The target is a DUF4259 domain-containing protein from Anaeromyxobacter sp. PSR-1.

Target sequence: MGAWGSGVLQDDTALDFLDELRASDHPLDVMRDAFEAAATADYLEYGAGHGALVGAAVVDAILNGGTLGEEDQELETWISALDSGAAAGLRSAAVKACRRLIAPGSELDELWSENEEEYPRWRRGVEHIIQRLEAGAQPISHE

Starting nanobody, numbered sequentially along the chain: EVQLVESGGGLVQAGGSLRLSCVASGITLGNHDLAWYRQPPGNERDWVATILPTKTFYADSVKGRFTVSRDNAKNTLYLQMNSLEPEDTATYYCWDNDEMIWGQGTLVTVSS

In silico complex, binder last:
């Protein structure tokens, strides 16, 4: 496992996917494909798992102001340029992909579960993204 | 079998209006997150509008001219397109984000 922490971007494969998104002219399409790949996988492999997780964290950041756990002004600028209305159209797919990620038959879930100290942190991180995305379906009182 | 089928496309002069429909079968649209996209000839698919249970969103290029809505009794998503411009020429697709499925598309051609 190429991880150095339980944060979304604390993994080499996660950073590779983020680089792919930032190089793309159509990053939301790349993310949609990642969510679909995760949701339909018989066994969710490491790379596809990170695609789903990073994609969902980006959707969360666009819609809810969440961070990817990094103080990175260039990343924040890139996220702020993405269309929030288009990202809203990916919200429930991101939730499904994240739920698939922490379900049986997920390589990331299996590998993290072997680390008794870090697994709860990693799993709570995924669940927190799900919770924020699900809350985004309800009216937000700030206008 | 789960399907989304778009209809209502056609040829229209600039300034005209069309209403697109997307009828779901095999699923209930209910409170799903739904969207319209369009693919102009020779170009990639662009986002047009999103409808969540409580909110709607529009691309800047269509704000004020297009309205997305749903009718759950008919299991149908709509796109009302007014003040059409030649730049609106595209194949229009509906997307059900909860089911992660696309419709097959309906062609809209706007002539000057």
């Amino acid at each position: 496992m190429g991880a150095w922490g339980s944060g979304v971007l604390q993994d080499d494969t996660a950073l590779d996917f983020l680089d792919e998104l930032r190089a793309s002219d159509h990053p939301l399409d790349v993310m949609r494909d990642a969510f679909e790949a995760a949701a339909t996988a018989d066994y969710l492999e490491y790379g596809a798992g990170h695609g789903a997780l990073v994609g969902a964290a980006v959707v969360d950041a666009i819609l809810n102001g969440g961070t990817l756990g990094e103080e990175d002004q260039e990343l924040e600028t890139w996220i702020s340029a993405l269309d929030s209305g288009a990202a809203a159209g990916l919200r429930s797919a991101a939730v499904k992909a994240c739920r698939r990620l922490i379900a049986p038959g997920s390589e990331l879930d299996e590998l993290w579960s072997e680390n008794e100290e870090e697994y709860p942190r990693w799993r709570r991180g995924v669940e927190h993204i799900i919770q924020r995305l699900e809350a985004g379906a309800q009216p937000i009182s700030h206008e | 079998e789960v399907q989304l089928v778009e209809s209502g496309g056609g040829l229209v002069q600039a300034g005209g209006s069309l209403r697109l429909s997307c009828v779901a079968s095999g699923i209930t649209l209910g409170n799903h997150d739904l969207a319209w996209y369009r693919q102009p000839p020779g170009n990639e698919r662009d986002w047009v509008a999103t409808i969540l249970p409580t909110k709607t969103f529009y691309a800047d290029s269509v704000k004020g001219r297009f309205t997305v809505s749903r009718d759950n009794a008919k299991n149908t998503l709509y796109l009302q397109m007014n003040s059409l411009e030649p730049e609106d020429t595209a194949t229009y697709y509906c997307w059900d984000n909860d089911e992660m499925i696309w419709g097959q598309g309906t062609l809209v051609t706007v002539s000057s």

All structures and binding effects described here are predicted by computation, and none has been measured in a laboratory.

What does N97D+M100L do to the starting nanobody, our initial reference? The pair is computed to be strongly unfavorable. In the binder's CDR3 loop, N97 hydrogen-bonds to target S92 and the G89 backbone, while M100 lies against target F35, E36, A39, A93 and K96. The mutant cannot be placed reliably on the target, so its contacts offer no explanation.

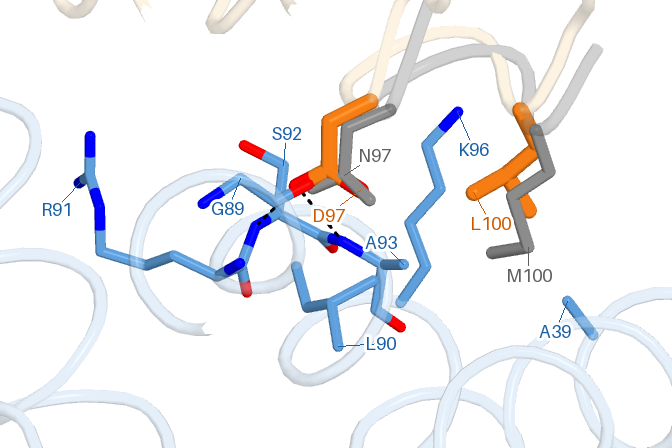
N97D+M100L is shown near target G89, S92, A93 and K96, with old side chains gray, new ones orange and target residues blue. These views use one predicted model apiece and draw its polar contacts as dashes; the discussion ignores those that don't recur across predictions.

How does D33W+K55V+N97I fare? It is computed to be unfavorable. The binder sits differently, and W33 meets target A39, K96 and R100 where D33 had a salt bridge to target R91. Binder I97 rests on target V95 and K96 and bonds to S92 through its own backbone, while V55 loses a faint contact with target P139. Removing two polar anchors may be what shifts the pose.

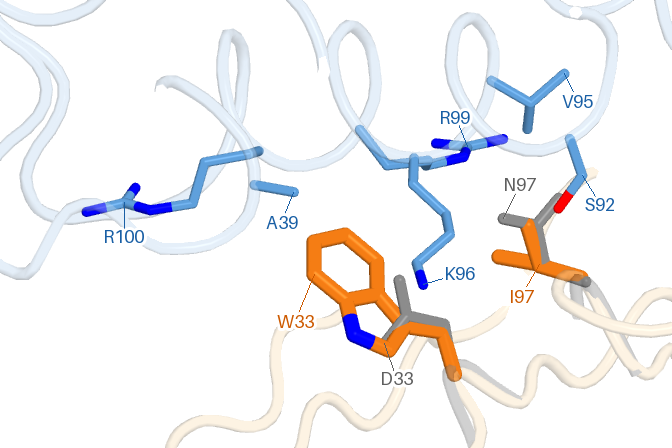
N97I and D33W appear with target A39, S92, V95, K96 and R100, with the old binder superimposed on the new pose.

What happens with L52V+W95F+N97I? This mutant is computed to be highly unfavorable, and no dependable pose emerges. In the reference, L52 touches target A88, and W95 lies against target R32 while bonding to the G89 backbone. Neither phenylalanine nor isoleucine has a side-chain hydrogen-bond donor, so losing the bonds from binder W95 and N97 to target G89 is a plausible cause.

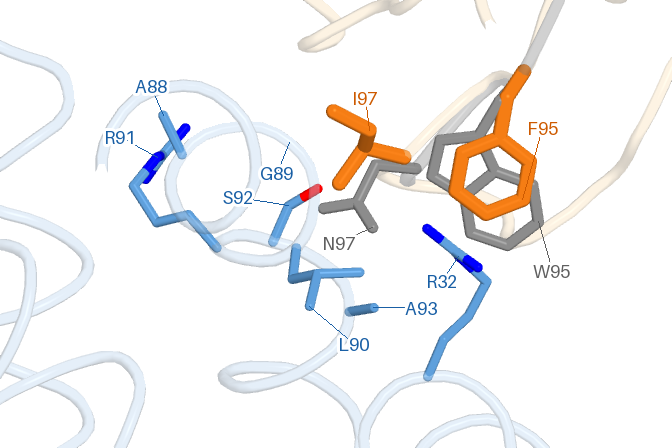
N97I and W95F are overlaid on the reference pose beside target R32, G89 and S92.

And W95L+N97S? Together they are computed to be unfavorable. Binder L95 only grazes target R32 and cannot bond to G89 as tryptophan does. Binder S97 keeps a bond to the target G89 backbone but lacks asparagine's other contacts. Elsewhere, binder D33 gains contact with target S92, while binder T50 leaves target A88 and D98 loses its backbone bond to target S92. Two smaller side chains probably leave this area underfilled.

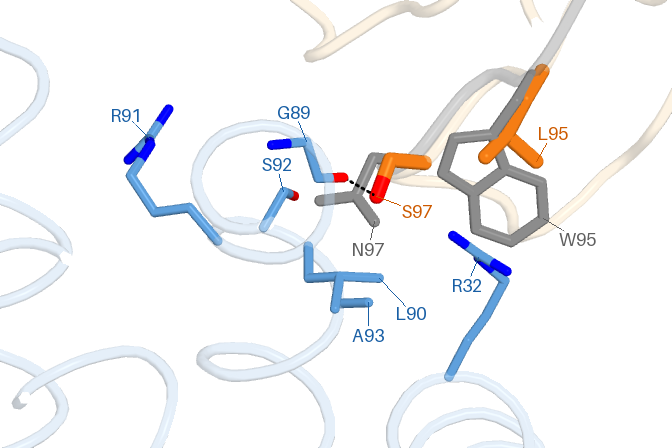
N97S+W95L is drawn with target R32 and the stretch from G89 to A93.

What is the effect of F57E+N97H+D98N? The effect is computed to be strongly unfavorable, leaving the binder's placement uncertain. Reference F57 covers target G85 and A88, and D98 hydrogen-bonds to target S92 and K96. Glutamate may be poorly suited to that small, uncharged patch, and histidine may crowd the helix near target G89, but their effects cannot be separated.

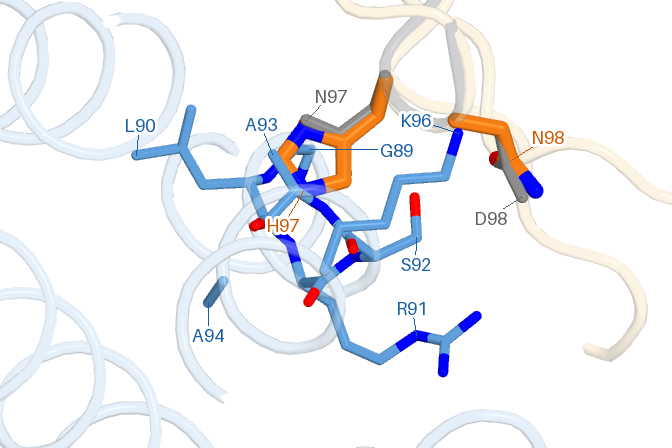
N97H and D98N are set on the reference pose near target G89, S92, A93 and K96.

How does D33H+F57T compare with the reference? It is computed to be very unfavorable. No trustworthy complex results, but the old contacts suggest two costs. Histidine lacks the negative charge that pairs binder D33 with target R91, and threonine offers much less surface than phenylalanine for covering target G85 and A88.

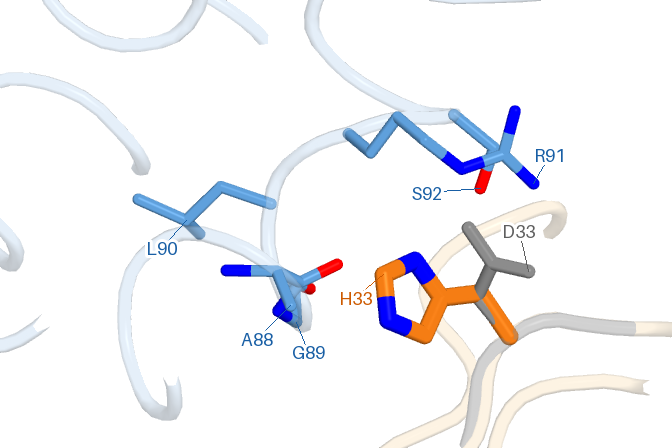
D33H is placed on the reference pose next to target R91 and S92.

What about F57Y+E99Y? This combination is computed to be unfavorable. Binder Y57 covers target G85 and A88 just as phenylalanine does, and Y99 brushes target K96 where E99 has no lasting contact. The contacts do not explain the decline, although removing a negative charge near that lysine could contribute.

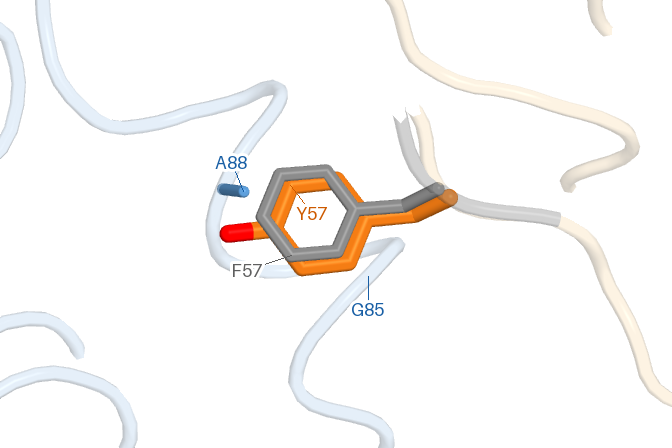
F57Y is shown with target G85 and A88.

Where does K55R+N97M lead? The result is computed to be strongly unfavorable, with no well-defined pose. Binder K55 only skims target P139, whereas N97 sits against target G89, L90 and A93. Methionine is longer and cannot replace the amide's hydrogen bonds, which makes it the likelier cause, though it is not tested alone.

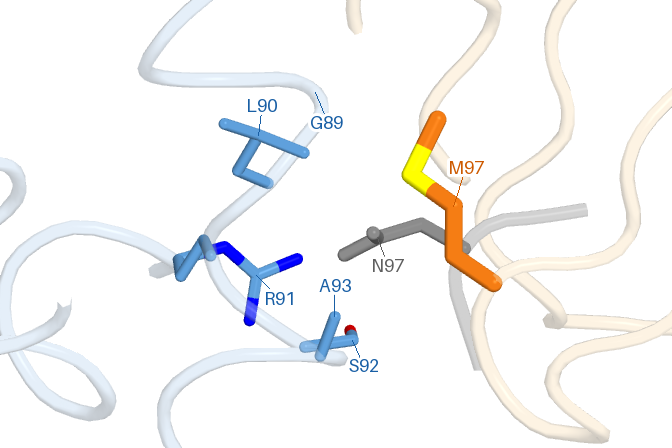
N97M appears alongside target residues G89 to A93.

What does K55R+N97D+M100L give? This mutant is computed to be favorable and becomes the reference, with all three mutations carried forward. Binder D97 hydrogen-bonds to the backbone of target R91, S92 and A93, as suits a carboxylate facing backbone NH groups. Binder L100 keeps only target A93 from methionine's broad patch, and D98 loses its backbone bond to target S92.

Only K55R separates this mutant from N97D+M100L, so it makes the difference in this setting. Yet R55 has no persistent target contact, and the contacts leave its benefit unexplained.

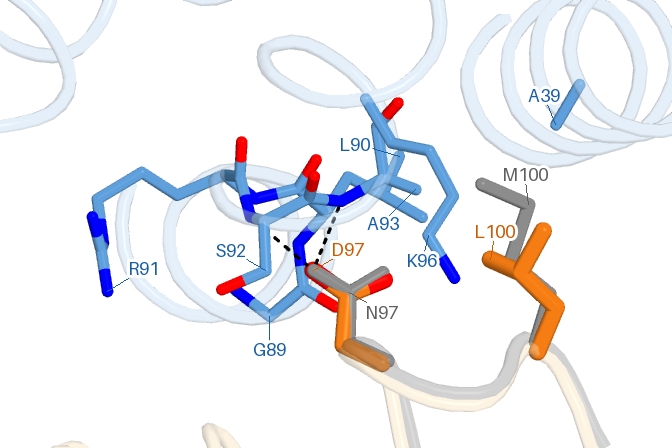
N97D and M100L are drawn with target A39, G89 to A93, and K96.

How does the new reference respond to D33Y+T54S+F57Y? The change is computed to be highly unfavorable, and the binder has no reliable placement. Reference D33 pairs with target R91 and bonds to S92, T54 touches target P139, and F57 covers target G85 and A88. Replacing a compact salt-bridge partner with a bulky neutral ring seems the greatest disruption.

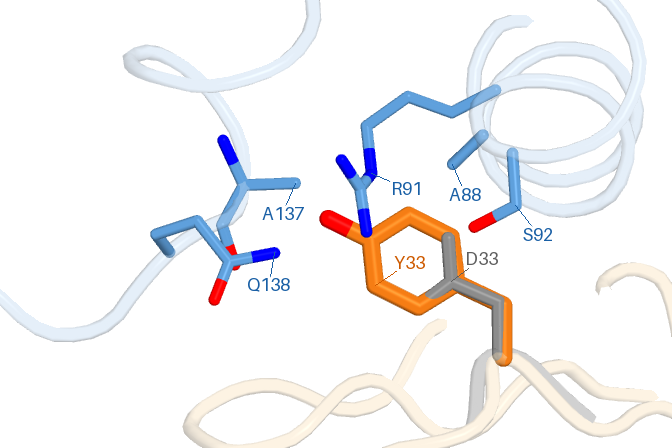
D33Y is superimposed on the reference pose near target A88, R91 and S92.

What follows from D33Q+F57Y+L100N? These mutations are computed to be strongly unfavorable and yield no convincing pose. Glutamine at binder position 33 can still hydrogen-bond but cannot form a salt bridge with target R91. Asparagine at 100 puts a polar amide where leucine touches target A93. Either could contribute.

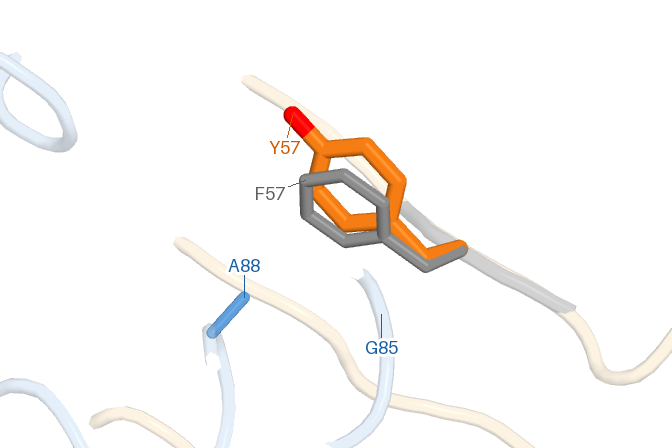
F57Y is overlaid on the reference pose at target G85 and A88.

How does D98A+L100W turn out? It is computed to be very unfavorable, with the complex left unresolved. Reference D98 bonds to target S92 through its side chain and to K96 through its backbone, and alanine could keep only the latter. Tryptophan may also be too bulky for the place binder L100 occupies against target A93.

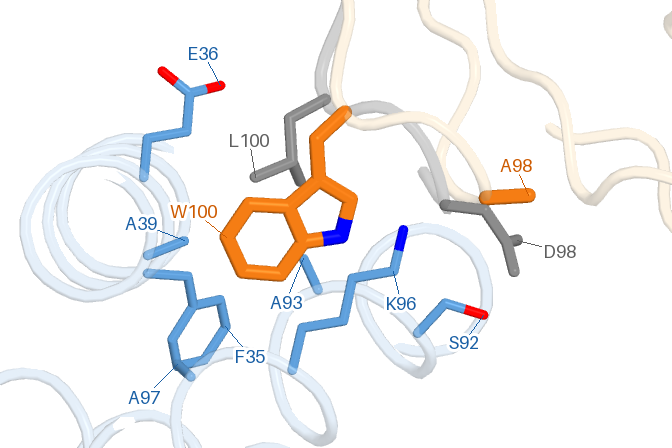
L100W+D98A is shown among target F35, E36, A39, S92, A93 and K96.

What comes of D97S+D98N? The pair is computed to be favorable, and both mutations enter the reference. Binder S97 bonds to the backbone of target G89 and A93, and its own backbone also bonds to that of A93. Binder N98 retains the bonds to target S92 and K96 and settles against S92. A small hydroxyl appears to fit this helix well.

Neighboring contacts shift too. Binder W95 trades its bond to target G89 for one to E36 and a contact with L90, and binder D33 gains packing against target S92. Meanwhile, binder Y37 loses its bond to target R32, and T50 its contact with target A88.

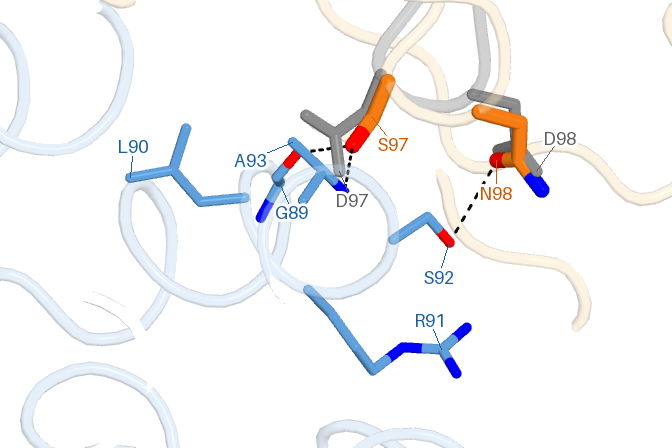
D97S+D98N appears beside target residues G89 to A93.

What does D33E+L52R+F57Y do from here? It is computed to be strongly unfavorable, and no credible pose is found. Binder E33 keeps the charge, but its extra length may spoil the fit to target R91 and S92. Binder R52 brings a long, charged side chain to where leucine meets the nonpolar target residues A88 and A137, another likely mismatch.

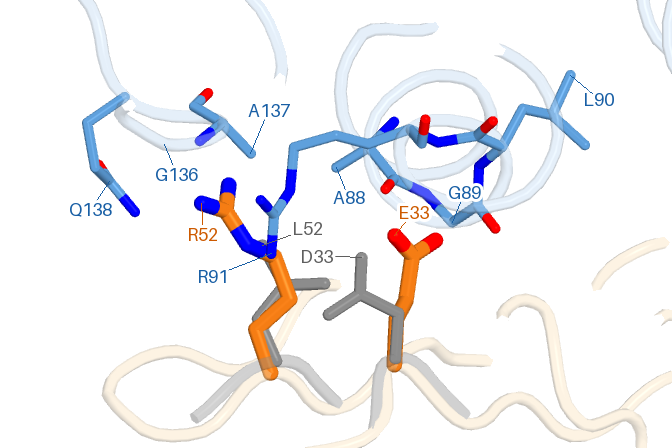
D33E and L52R are set on the reference pose near target A88, R91 and A137.

And L52S+S97D+N98E? This set is computed to be highly unfavorable, with no settled placement. Serine would give up much of binder L52's contact with target A88 and A137, and glutamate at 98 may be too long for the bond to target S92. Binder D97 was part of a favorable mutant earlier, so aspartate there is not ruled out in itself.

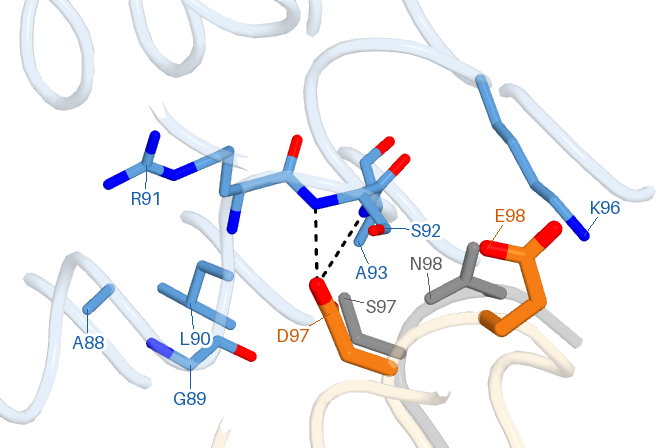
S97D and N98E are drawn with target G89, S92, A93 and K96.

How does L52D+F57I+N98H perform? The mutant is computed to be strongly unfavorable. Binder D52 loses leucine's contacts with target A88 and A137 and hardly reaches R91, while I57 keeps target G85 but not A88. Binder H98 retains only its backbone bond to target K96, and S97 loses its side-chain bond to target A93. Uncovering target A88 while shedding hydrogen bonds probably accounts for the decline.

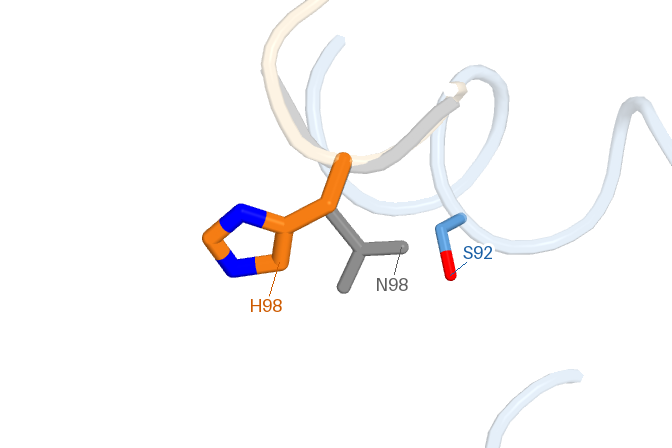
N98H is shown next to target S92.

What is the outcome of D33N+S97A+L100Y? It is computed to be very unfavorable, and the pose is uncertain. The binder loses the charge that pairs with target R91 and the hydroxyl that bonds to target G89 and A93. Tyrosine may also fit poorly where binder L100 now meets target E36, A93 and K96.

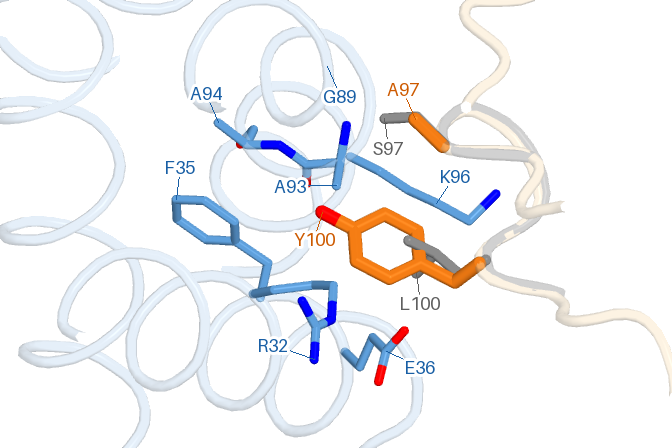
L100Y and S97A are overlaid on the reference pose near target E36, G89, A93 and K96.

What happens with F57Y+N98D+L100M? This mutant is computed to be favorable and becomes the reference. Binder M100 reaches target F35 and A39 in addition to leucine's partners, D98 adds a backbone bond to target S92 and rests against K96, and Y57 still covers target G85 and A88. Binder Y37 regains its bond to target R32, T50 its contact with target A88, and D33 its bond to the target S92 backbone, although W95 loses contacts with target E36, L90 and A93. Methionine's broader reach is a plausible benefit, but no mutation is isolated here.

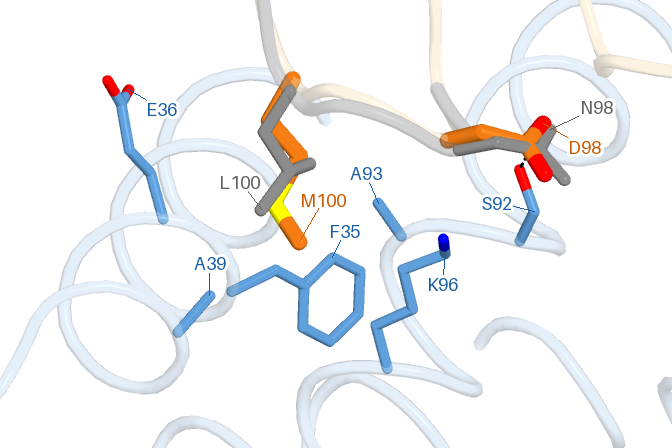
L100M and N98D appear with target F35, E36, A39, S92, A93 and K96.

This mutant is the best design overall. With D98 and M100 restored, it differs from the start by K55R+F57Y+N97S, a combination computed to be strongly favorable, and its interface is predicted with confidence.

Final sequence: EVQLVESGGGLVQAGGSLRLSCVASGITLGNHDLAWYRQPPGNERDWVATILPTRTYYADSVKGRFTVSRDNAKNTLYLQMNSLEPEDTATYYCWDSDEMIWGQGTLVTVSS

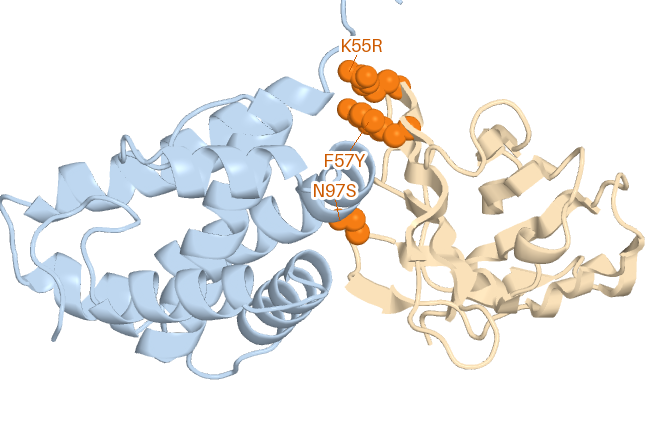
The whole final complex is shown with the target pale blue, the binder pale orange and the side chains that differ from the start as orange spheres.

The predictions favor a binder that meets the target helix around G89 to K96 with short polar side chains. That means aspartate at binder position 33 for target R91, serine at 97 for the backbone of target G89 and A93, and aspartate or asparagine at 98 for target S92. Context matters at 97, since serine and aspartate each appear in both favorable and unfavorable mutants.

Around this center, they favor binder W95 against target R32, flexible M100 across target F35, A39 and A93, and L52 with an aromatic ring at 57 over target A88. Binder R55 is retained despite having no clear contact role. The unmutated framework also contributes, with Y37 and W102 on target R32 and W47 on target D83, G85 and A86.

The predictions disfavor mutants that replace binder D33, L52 or W95, remove the ring at 57, put larger side chains at 97, or put aromatic rings at 100. All these mutations come with others, so they are patterns to test individually.